Student: Which surface does this nanobody cover on its target, a MarR family transcriptional regulator from Bacteroidota?

Target: MTPDLLILDYEPAHQPAFRALNHEWIAQYFAIEPIDNKMLDDPEGYILGPGGHIFMASYGGELVGTCALIKEHDGMYELAKMAVSPRAQGLGIGWALGQAILGKARQLGARQVELLSNSRLTPALKLYEKLGFRHVPVPPTPYQRTDVKMVLDL

Starting nanobody: QVQLQESGGGLVQAGGSLRLSCAASGNVFSFGPTGWYRQAPGKEREFVASIIGVNYTNYADSVKGRFTISRDNAKNTVYLQMNSLKPEDTAVYYCAVIYGDDFDDGEGYDYWGQGTQVTVSS

Structure prediction before any mutation:
């Protein structure tokens, strides 16, 4: 029996899962940076309040994935904090979250969505390319781990 | 490999209803977008409805409130319930799946069905 996937709007009760899911991949490949702690500890203040959005993915009743849309300024958003639990990878959940976040960006009137990533995250980069993002030059960023920037015009 | 089979099309009077089915064979549907598109003669193919997981749906403005998309994972089938049909709904309806072989990293294939004709008469 295949469990159901639900795409849920973030609620405050989800904050521990949002933090844990993102902490896991950041710590696996990199070091946790101060800006990570701000967003992971207070997503309502740093992401939702400014006009962003967060989806959670529930699979079989367990929160196993998340993705955020951060408002940069009018019409300009960032896809960030994409995470899928290792125990739920290979099921297409990252793809589903990516598509849902881009749908939300369109509803919010985004003209462009950008993302920051790292060249070592090859599966994530392939996912972003499939979602329609293109590579652009990397500017100075708030994350030390960043060596890739991609954009998608809507 | 995934093969998609649409069914449920046909001729119906305006105001009537039809239910389209899109059954997948091969690998089980993943959680990627599954959707319905349509193409009338001489027009571009247009989006109708989509579903992600079992609960995240989107509809074209022209069909909102009249059409409902749903998914039955046990039958590996996606449905489009079409109510209050109008002559302008006449088209070939295609189901499509953006689906990778159960990989979450977006290894994707676009699978399209052959289409099913819906004709709405006055």
């Amino acid at each position: 029996m295949t469990p159901d996937l639900l795409i849920l709007d973030y609620e405050p009760a989800h904050q521990p899962a949002f933090r844990a899911l993102n902490h896991e991949w950041i710590a696996q490949y990199f070091a946790i940076e101060p800006i990570d702690n701000k967003m992971l500890d207070d997503p309502e203040g740093y992401i939702l309040g400014p006009g962003g959005h967060i989806f959670m993915a529930s699979y079989g009743g367990e929160l196993v994935g998340t993705c955020a849309l951060i408002k940069e300024h009018d019409g300009m958003y960032e896809l960030a904090k994409m995470a899928v639990s290792p125990r739920a990878q290979g099921l297409g959940i990252g793809w589903a979250l990516g598509q849902a976040i881009l749908g939300k960006a369109r509803q919010l009137g985004a003209r462009q969505v950008e993302l920051l990533s790292n060249s070592r995250l090859t599966p994530a980069l392939k996912l972003y390319e499939k979602l329609g993002f293109r590579h652009v030059p990397v500017p100075p960023t708030p994350y030390q781990r960043t060596d890739v920037k991609m954009v998608l015009d809507l | 490999q995934v093969q998609l089979q649409e069914s449920g099309g046909g001729l119906v009077q305006a105001g009537g209803s039809l239910r389209l089915s899109c059954a997948a064979s091969g690998n089980v549907f993943s959680f990627g977008p599954t959707g319905w598109y349509r193409q009338a003669p001489g027009k571009e193919r247009e989006f109708v409805a989509s579903i992600i997981g079992v609960n995240y749906t989107n509809y074209a403005d022209s069909v909102k409130g009249r059409f409902t998309i749903s998914r039955d994972n046990a039958k590996n089938t996606v449905y489009l319930q079409m109510n209050s049909l109008k002559p302008e709904d006449t088209a070939v309806y295609y189901c499509a799946v953006i689906y990778g072989d159960d990989f979450d990293d977006g290894e994707g294939y676009d699978y399209w069905g052959q289409g099913t004709q819906v004709t709405v008469s006055s």

Tutor: It covers the target's N-terminal strand around Leu5 to Ile7 and the helix carrying Trp95 and Gln99. Numbering runs sequentially along each chain, without an antibody scheme. Swapped residues are the binder's, and the residues they touch are the target's. Every structure and outcome here comes from a prediction model, with nothing measured in a lab.

Student: Take proline 33 to valine, isoleucine 98 to glutamine and glycine 100 to alanine. Pro33 rests on Trp95 and Gln99, Ile98 on Trp95, and Gly100 grazes Lys130.

Tutor: This mutant scores far above the start and becomes the working design. Val33 keeps proline's contacts, Gln98 only brushes Trp95, and binder Ala100 packs against Trp95 and Lys130. Binder Asp101 and Asp102 gain hydrogen bonds to Lys130 and Gly92, respectively. CDR3 seems better seated, though no single swap can take the credit.

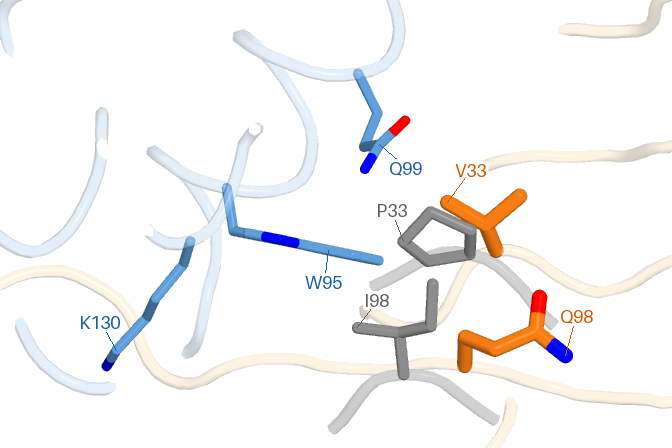
Proline 33 to valine and isoleucine 98 to glutamine near target Trp95, Gln99 and Lys130, with old side chains gray, new ones orange and target residues blue. These views use one predicted model apiece and draw its polar contacts as dashes; the text counts only contacts that most of the models share.

Student: What about tyrosine 99 to leucine, aspartate 102 to lysine and aspartate 105 to glutamate? Tyr99 lies against Leu91 and Gly92, Asp102 hydrogen-bonds to the backbone from Gly92 to Trp95, and Asp105 pairs with Lys126.

Tutor: Computed binding goes down sharply. Leu99 makes a backbone hydrogen bond to Lys130, but Lys102 and Glu105 find no lasting partner. Asp102 probably caps the start of the helix, where exposed amides welcome a carboxylate rather than a positive charge.

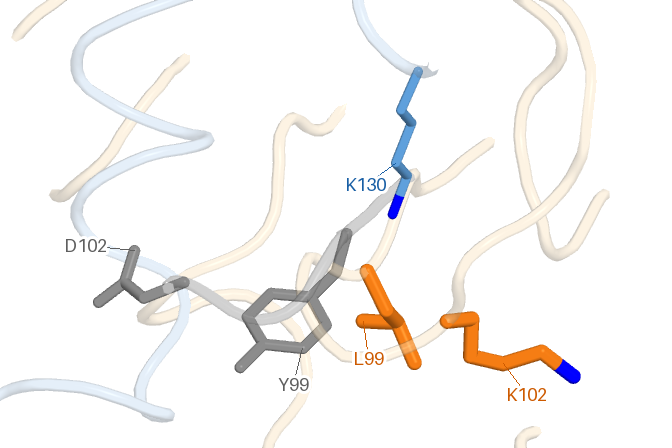
Aspartate 102 to lysine and tyrosine 99 to leucine with target Lys130, the old binder overlaid on the new pose.

Student: And serine 30 to glycine with alanine 100 to glycine? Ser30 skims Thr2 and Leu5, while Ala100 contacts Trp95 and Lys130.

Tutor: The pair is predicted to bind far more weakly. Gly30 just reaches Leu5, Gly100 only grazes Gly92 and Trp95, and binder Asp101 loses its bond to Lys130. Two extra glycines may leave the loops too flexible.

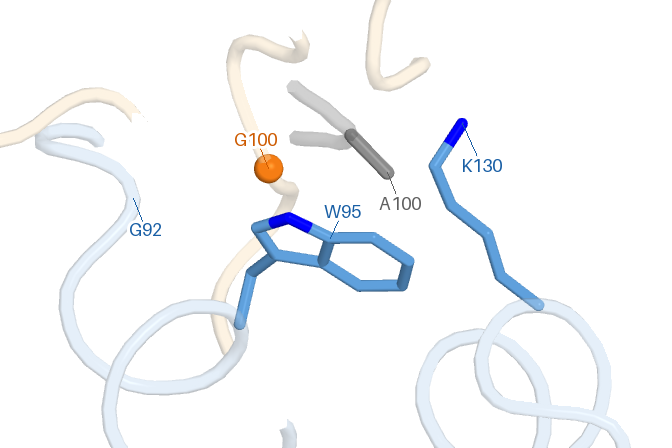
Alanine 100 to glycine beside target Gly92, Trp95 and Lys130.

Student: Suppose we change phenylalanine 31 to tryptophan and aspartate 105 to asparagine. Phe31 sits among Thr2, Leu5, Tyr59, Leu91, Gly92 and Ile93, and Asp105 has its salt bridge to Lys126.

Tutor: That scores below the working design. Trp31 keeps only a faint contact with Leu91, and Asn105 with Lys126. The larger ring may not fit the patch, and a neutral amide cannot form a salt bridge.

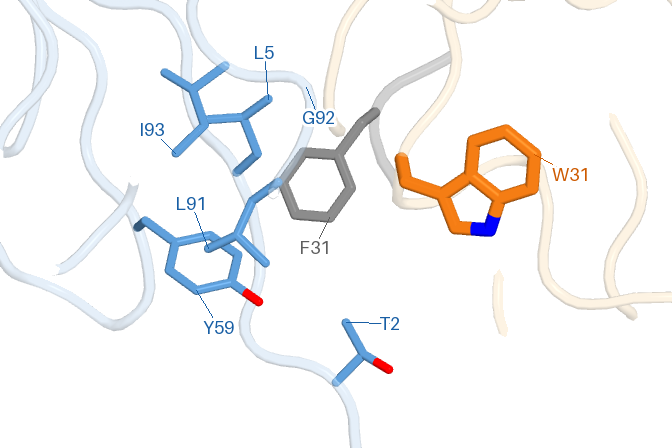
Phenylalanine 31 to tryptophan among target Thr2, Leu5, Tyr59, Leu91, Gly92 and Ile93.

Student: How about glycine 32 to isoleucine, valine 33 to leucine and valine 54 to tyrosine? Gly32 has no regular partner, and Val33 touches Trp95 and Gln99. Val54 packs against Asp4 and Leu6 and shares a backbone hydrogen bond with Leu5.

Tutor: These are expected to reduce affinity greatly. Ile32 reaches Gly92, Trp95 and Ala96, but Leu33 comes away, Tyr54 loses Leu6, and binder Phe31 leaves Leu5 and Tyr59. The added bulk probably displaces CDR1.

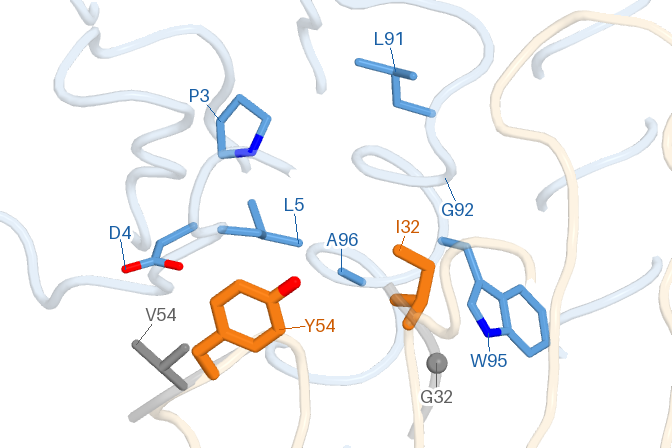
Valine 54 to tyrosine and glycine 32 to isoleucine near target Asp4, Leu5, Gly92, Trp95 and Ala96.

Student: What happens with phenylalanine 31 to asparagine and alanine 100 to isoleucine? Phe31 occupies the patch around Tyr59 and Leu91, and Ala100 meets Trp95 and Lys130.

Tutor: Computed binding goes down. Ile100 retains both contacts, but Asn31 merely brushes the patch, and binder Asp101 and Asp104 lose their backbone bonds to Lys130. A small polar group is likely a poor match for that greasy surface.

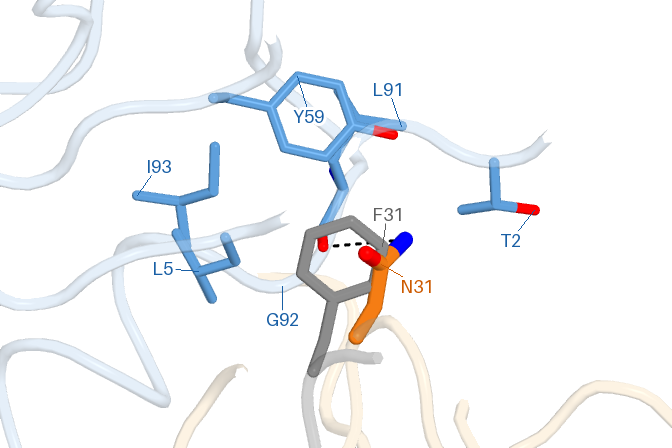
Phenylalanine 31 to asparagine facing target Leu5, Tyr59, Leu91 and Ile93.

Student: Consider aspartate 104 to threonine and glycine 108 to tyrosine. Asp104 has a backbone hydrogen bond to Lys130, and Gly108 touches nothing consistently.

Tutor: This mutant is predicted to bind more tightly and becomes the working design. Thr104 only grazes Gly90 and Lys130, but Tyr108 packs against Trp95. Binder Gly106 now bonds to Lys130, and binder Asp102 reaches Leu91 and Leu127. Covering tryptophan with another ring plausibly helps, although the swaps are not separated.

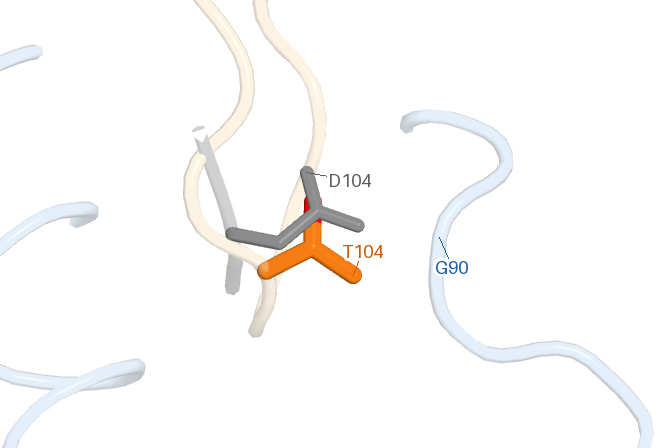
Aspartate 104 to threonine near target Gly90.

Student: Now serine 30 to glutamate, tyrosine 56 to isoleucine and asparagine 58 to valine? Ser30 skims Thr2 and Leu5, Tyr56 spans Ile7, Phe55 and target Ala100, and Asn58 brushes Gln107.

Tutor: It scores far below the working design. Glu30 makes only glancing contacts and Val58 meets Gly103, while Ile56 holds Ile7 alone. Binder Ile52 also slips off Ile7. Isoleucine seems too short to replace the ring.

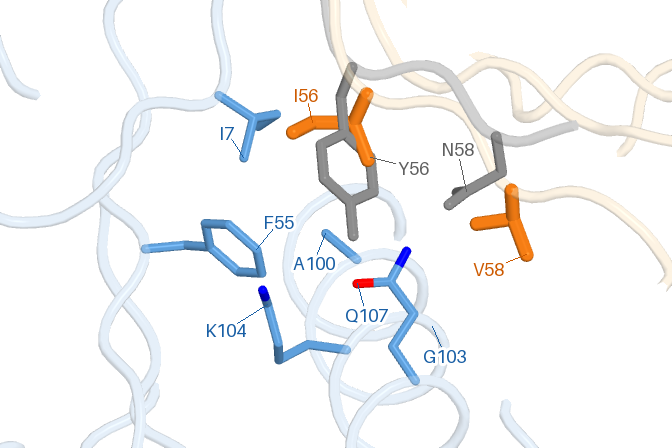
Tyrosine 56 to isoleucine and asparagine 58 to valine near target Ile7, Phe55, Ala100, Gly103 and Gln107.

Student: What of asparagine 55 to isoleucine and phenylalanine 103 to serine? Asn55 touches Leu6 and hydrogen-bonds to Ile7's backbone. Phe103 nestles among Val84, Gln89, Pro123, Ala124 and Leu127.

Tutor: They are predicted to weaken binding severely. The model cannot place this binder reliably, so new contacts are unknown. Losing a polar side chain at the strand or a ring in a hydrophobic pocket could each be responsible.

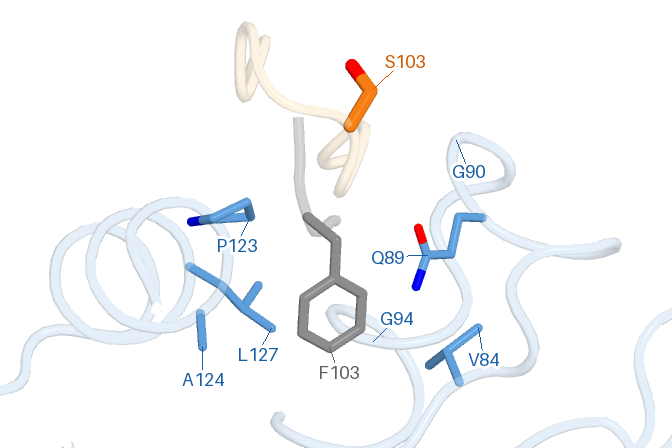
Phenylalanine 103 to serine with target Val84, Gln89, Pro123, Ala124 and Leu127.

Student: And asparagine 27 to tyrosine with tyrosine 108 to phenylalanine? Asn27 hydrogen-bonds to Thr2, and Tyr108 lies on Trp95.

Tutor: Computed binding goes down steeply. Phe108 still covers Trp95, but Tyr27 has no stable contact, and binder Asn73 also loses its bond to Thr2. The target's N-terminus may be held less well, though the missing hydroxyl could matter too.

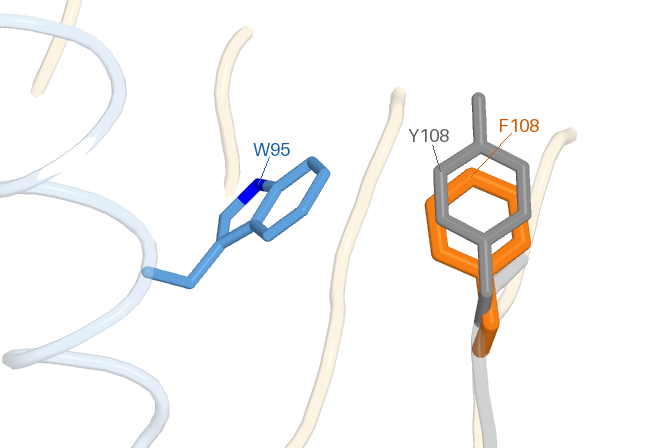
Tyrosine 108 to phenylalanine beside target Trp95.

Student: Take serine 30 to valine, glycine 53 to valine and asparagine 58 to aspartate. All three touch lightly: Ser30 at Thr2 and Leu5, Gly53 at Leu5, Asn58 at Gln107.

Tutor: The mutant is predicted to bind much more weakly. Val30 stays peripheral, Val53 presses on Leu5, and Asp58 forms a salt bridge with Arg106. However, binder Phe31 loses Gly92 and Ile93, and binder Ile52 loses Ile7. A side chain at 53 may wedge the surfaces apart.

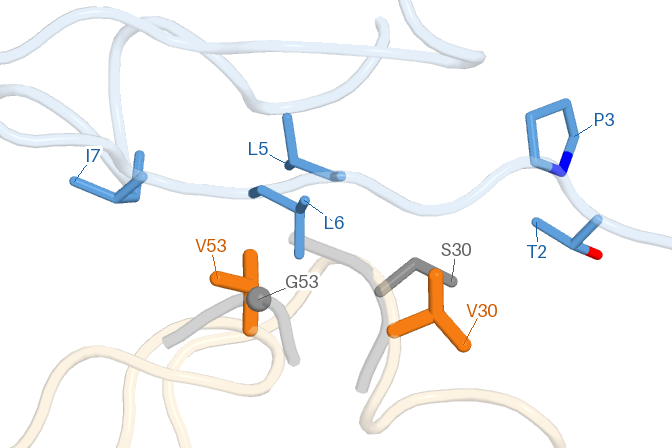
Glycine 53 to valine and serine 30 to valine along target Thr2, Pro3, Leu5, Leu6 and Ile7.

Student: How do phenylalanine 31 to proline, isoleucine 52 to arginine and aspartate 101 to glutamate fare? Phe31 covers Tyr59 and Leu91 to Ile93. Ile52 contacts Ile7, Ala96, Gln99 and target Ala100, and Asp101 has a backbone bond to Lys130.

Tutor: They score far below the working design, and no dependable pose emerges. Arginine presumably brings length and charge into a snug, mostly nonpolar site, while proline removes the aromatic ring.

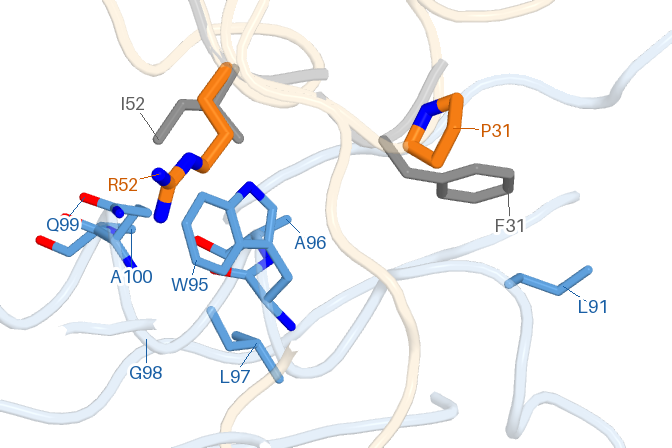
Isoleucine 52 to arginine and phenylalanine 31 to proline near target Leu91, Ala96, Gln99 and Ala100, the mutant overlaid on the earlier pose.

Student: What about valine 33 to threonine, tyrosine 56 to isoleucine and aspartate 101 to leucine? Val33 rests on Gln99, Tyr56 on Ile7, Phe55 and target Ala100, and Asp101 bonds to Lys130.

Tutor: Together they are expected to reduce affinity substantially. Leu101 keeps the backbone bond and adds Leu91, but Thr33 only skims Trp95 and Gln99. Ile56 again holds just Ile7, which binder Ile52 again loses, adding to the case for a ring at 56.

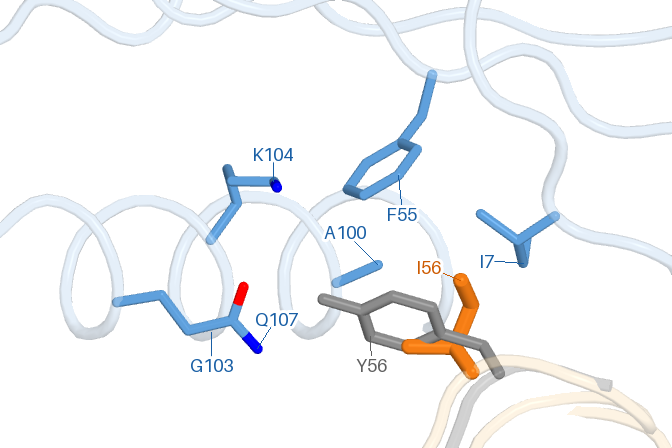
Tyrosine 56 to isoleucine near target Ile7, Phe55 and Ala100.

Student: And glutamine 98 to proline with glycine 106 to histidine? They make backbone hydrogen bonds to Trp95 and Lys130, respectively.

Tutor: Computed binding goes down a long way. Pro98 packs against Trp95 and binder Asp110 gains a salt bridge to Lys130, but both original bonds vanish, and His106 makes no lasting contact. The swaps probably reshape CDR3, since both restrict the backbone.

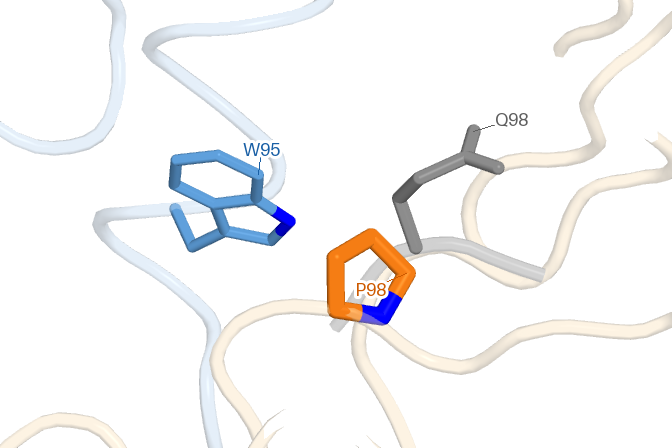
Glutamine 98 to proline beside target Trp95.

Student: Consider phenylalanine 31 to leucine, glycine 53 to alanine and tyrosine 56 to phenylalanine. Phe31 covers Tyr59 and Leu91 to Ile93, Gly53 grazes Leu5, and Tyr56 spans Ile7, Phe55 and target Ala100.

Tutor: This scores far below the working design. Phe56 keeps all its partners, but Leu31 holds only Leu5 and Leu91. Ala53 presses on Leu5 and Leu6, and binder Ile52 loses Ile7, as it does with Val53. Even a methyl may crowd the strand.

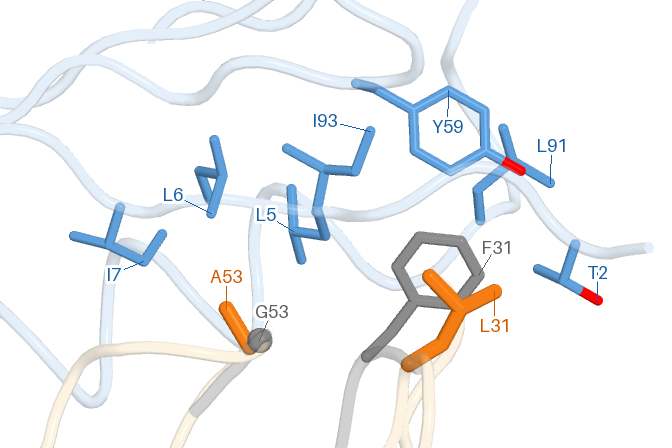
Phenylalanine 31 to leucine and glycine 53 to alanine near target Leu5, Leu6, Ile7, Tyr59, Leu91 and Ile93.

Student: Which design comes out best overall?

Tutor: The one with Val33, Gln98, Ala100, Thr104 and Tyr108. It is predicted to bind far more tightly than the start, with a confidently modelled interface.

Its sequence: QVQLQESGGGLVQAGGSLRLSCAASGNVFSFGVTGWYRQAPGKEREFVASIIGVNYTNYADSVKGRFTISRDNAKNTVYLQMNSLKPEDTAVYYCAVQYADDFTDGEYYDYWGQGTQVTVSS

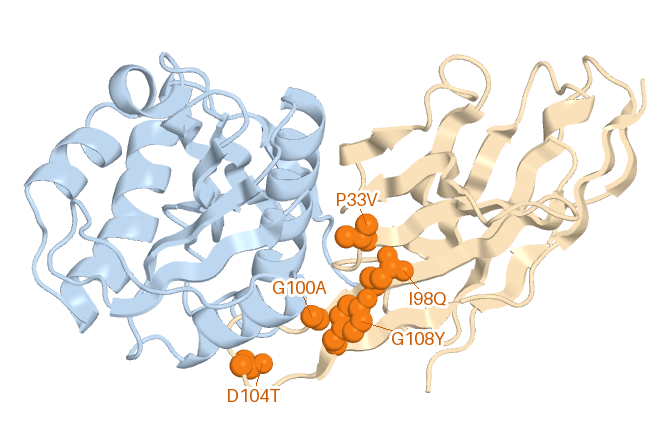
The whole final complex, target pale blue and binder pale orange, with side chains that differ from the start as orange spheres.

Student: So what does this target want from a binder?

Tutor: Since the swaps come in groups, single-position lessons are inferences. The predictions favor aromatic rings at binder positions 31, 56, 103 and 108: Phe31 by target Tyr59 and Leu91, Tyr56 by Phe55, Phe103 by Leu127, and Tyr108 on Trp95. They favor compact nonpolar residues at 33, 52, 54 and 100, with binder Asn27, Asn55 and Asn73 hydrogen-bonding to the target's N-terminal stretch. Binder Asp102 suits the start of the helix, and Asp105 suits target Lys126.

They disfavor bulk at binder 32 and 53, positive charge at 52 or 102, replacing Phe31, and changes that restrict CDR3 at 98 and 106. A new contact seldom appears to pay when it costs established ones.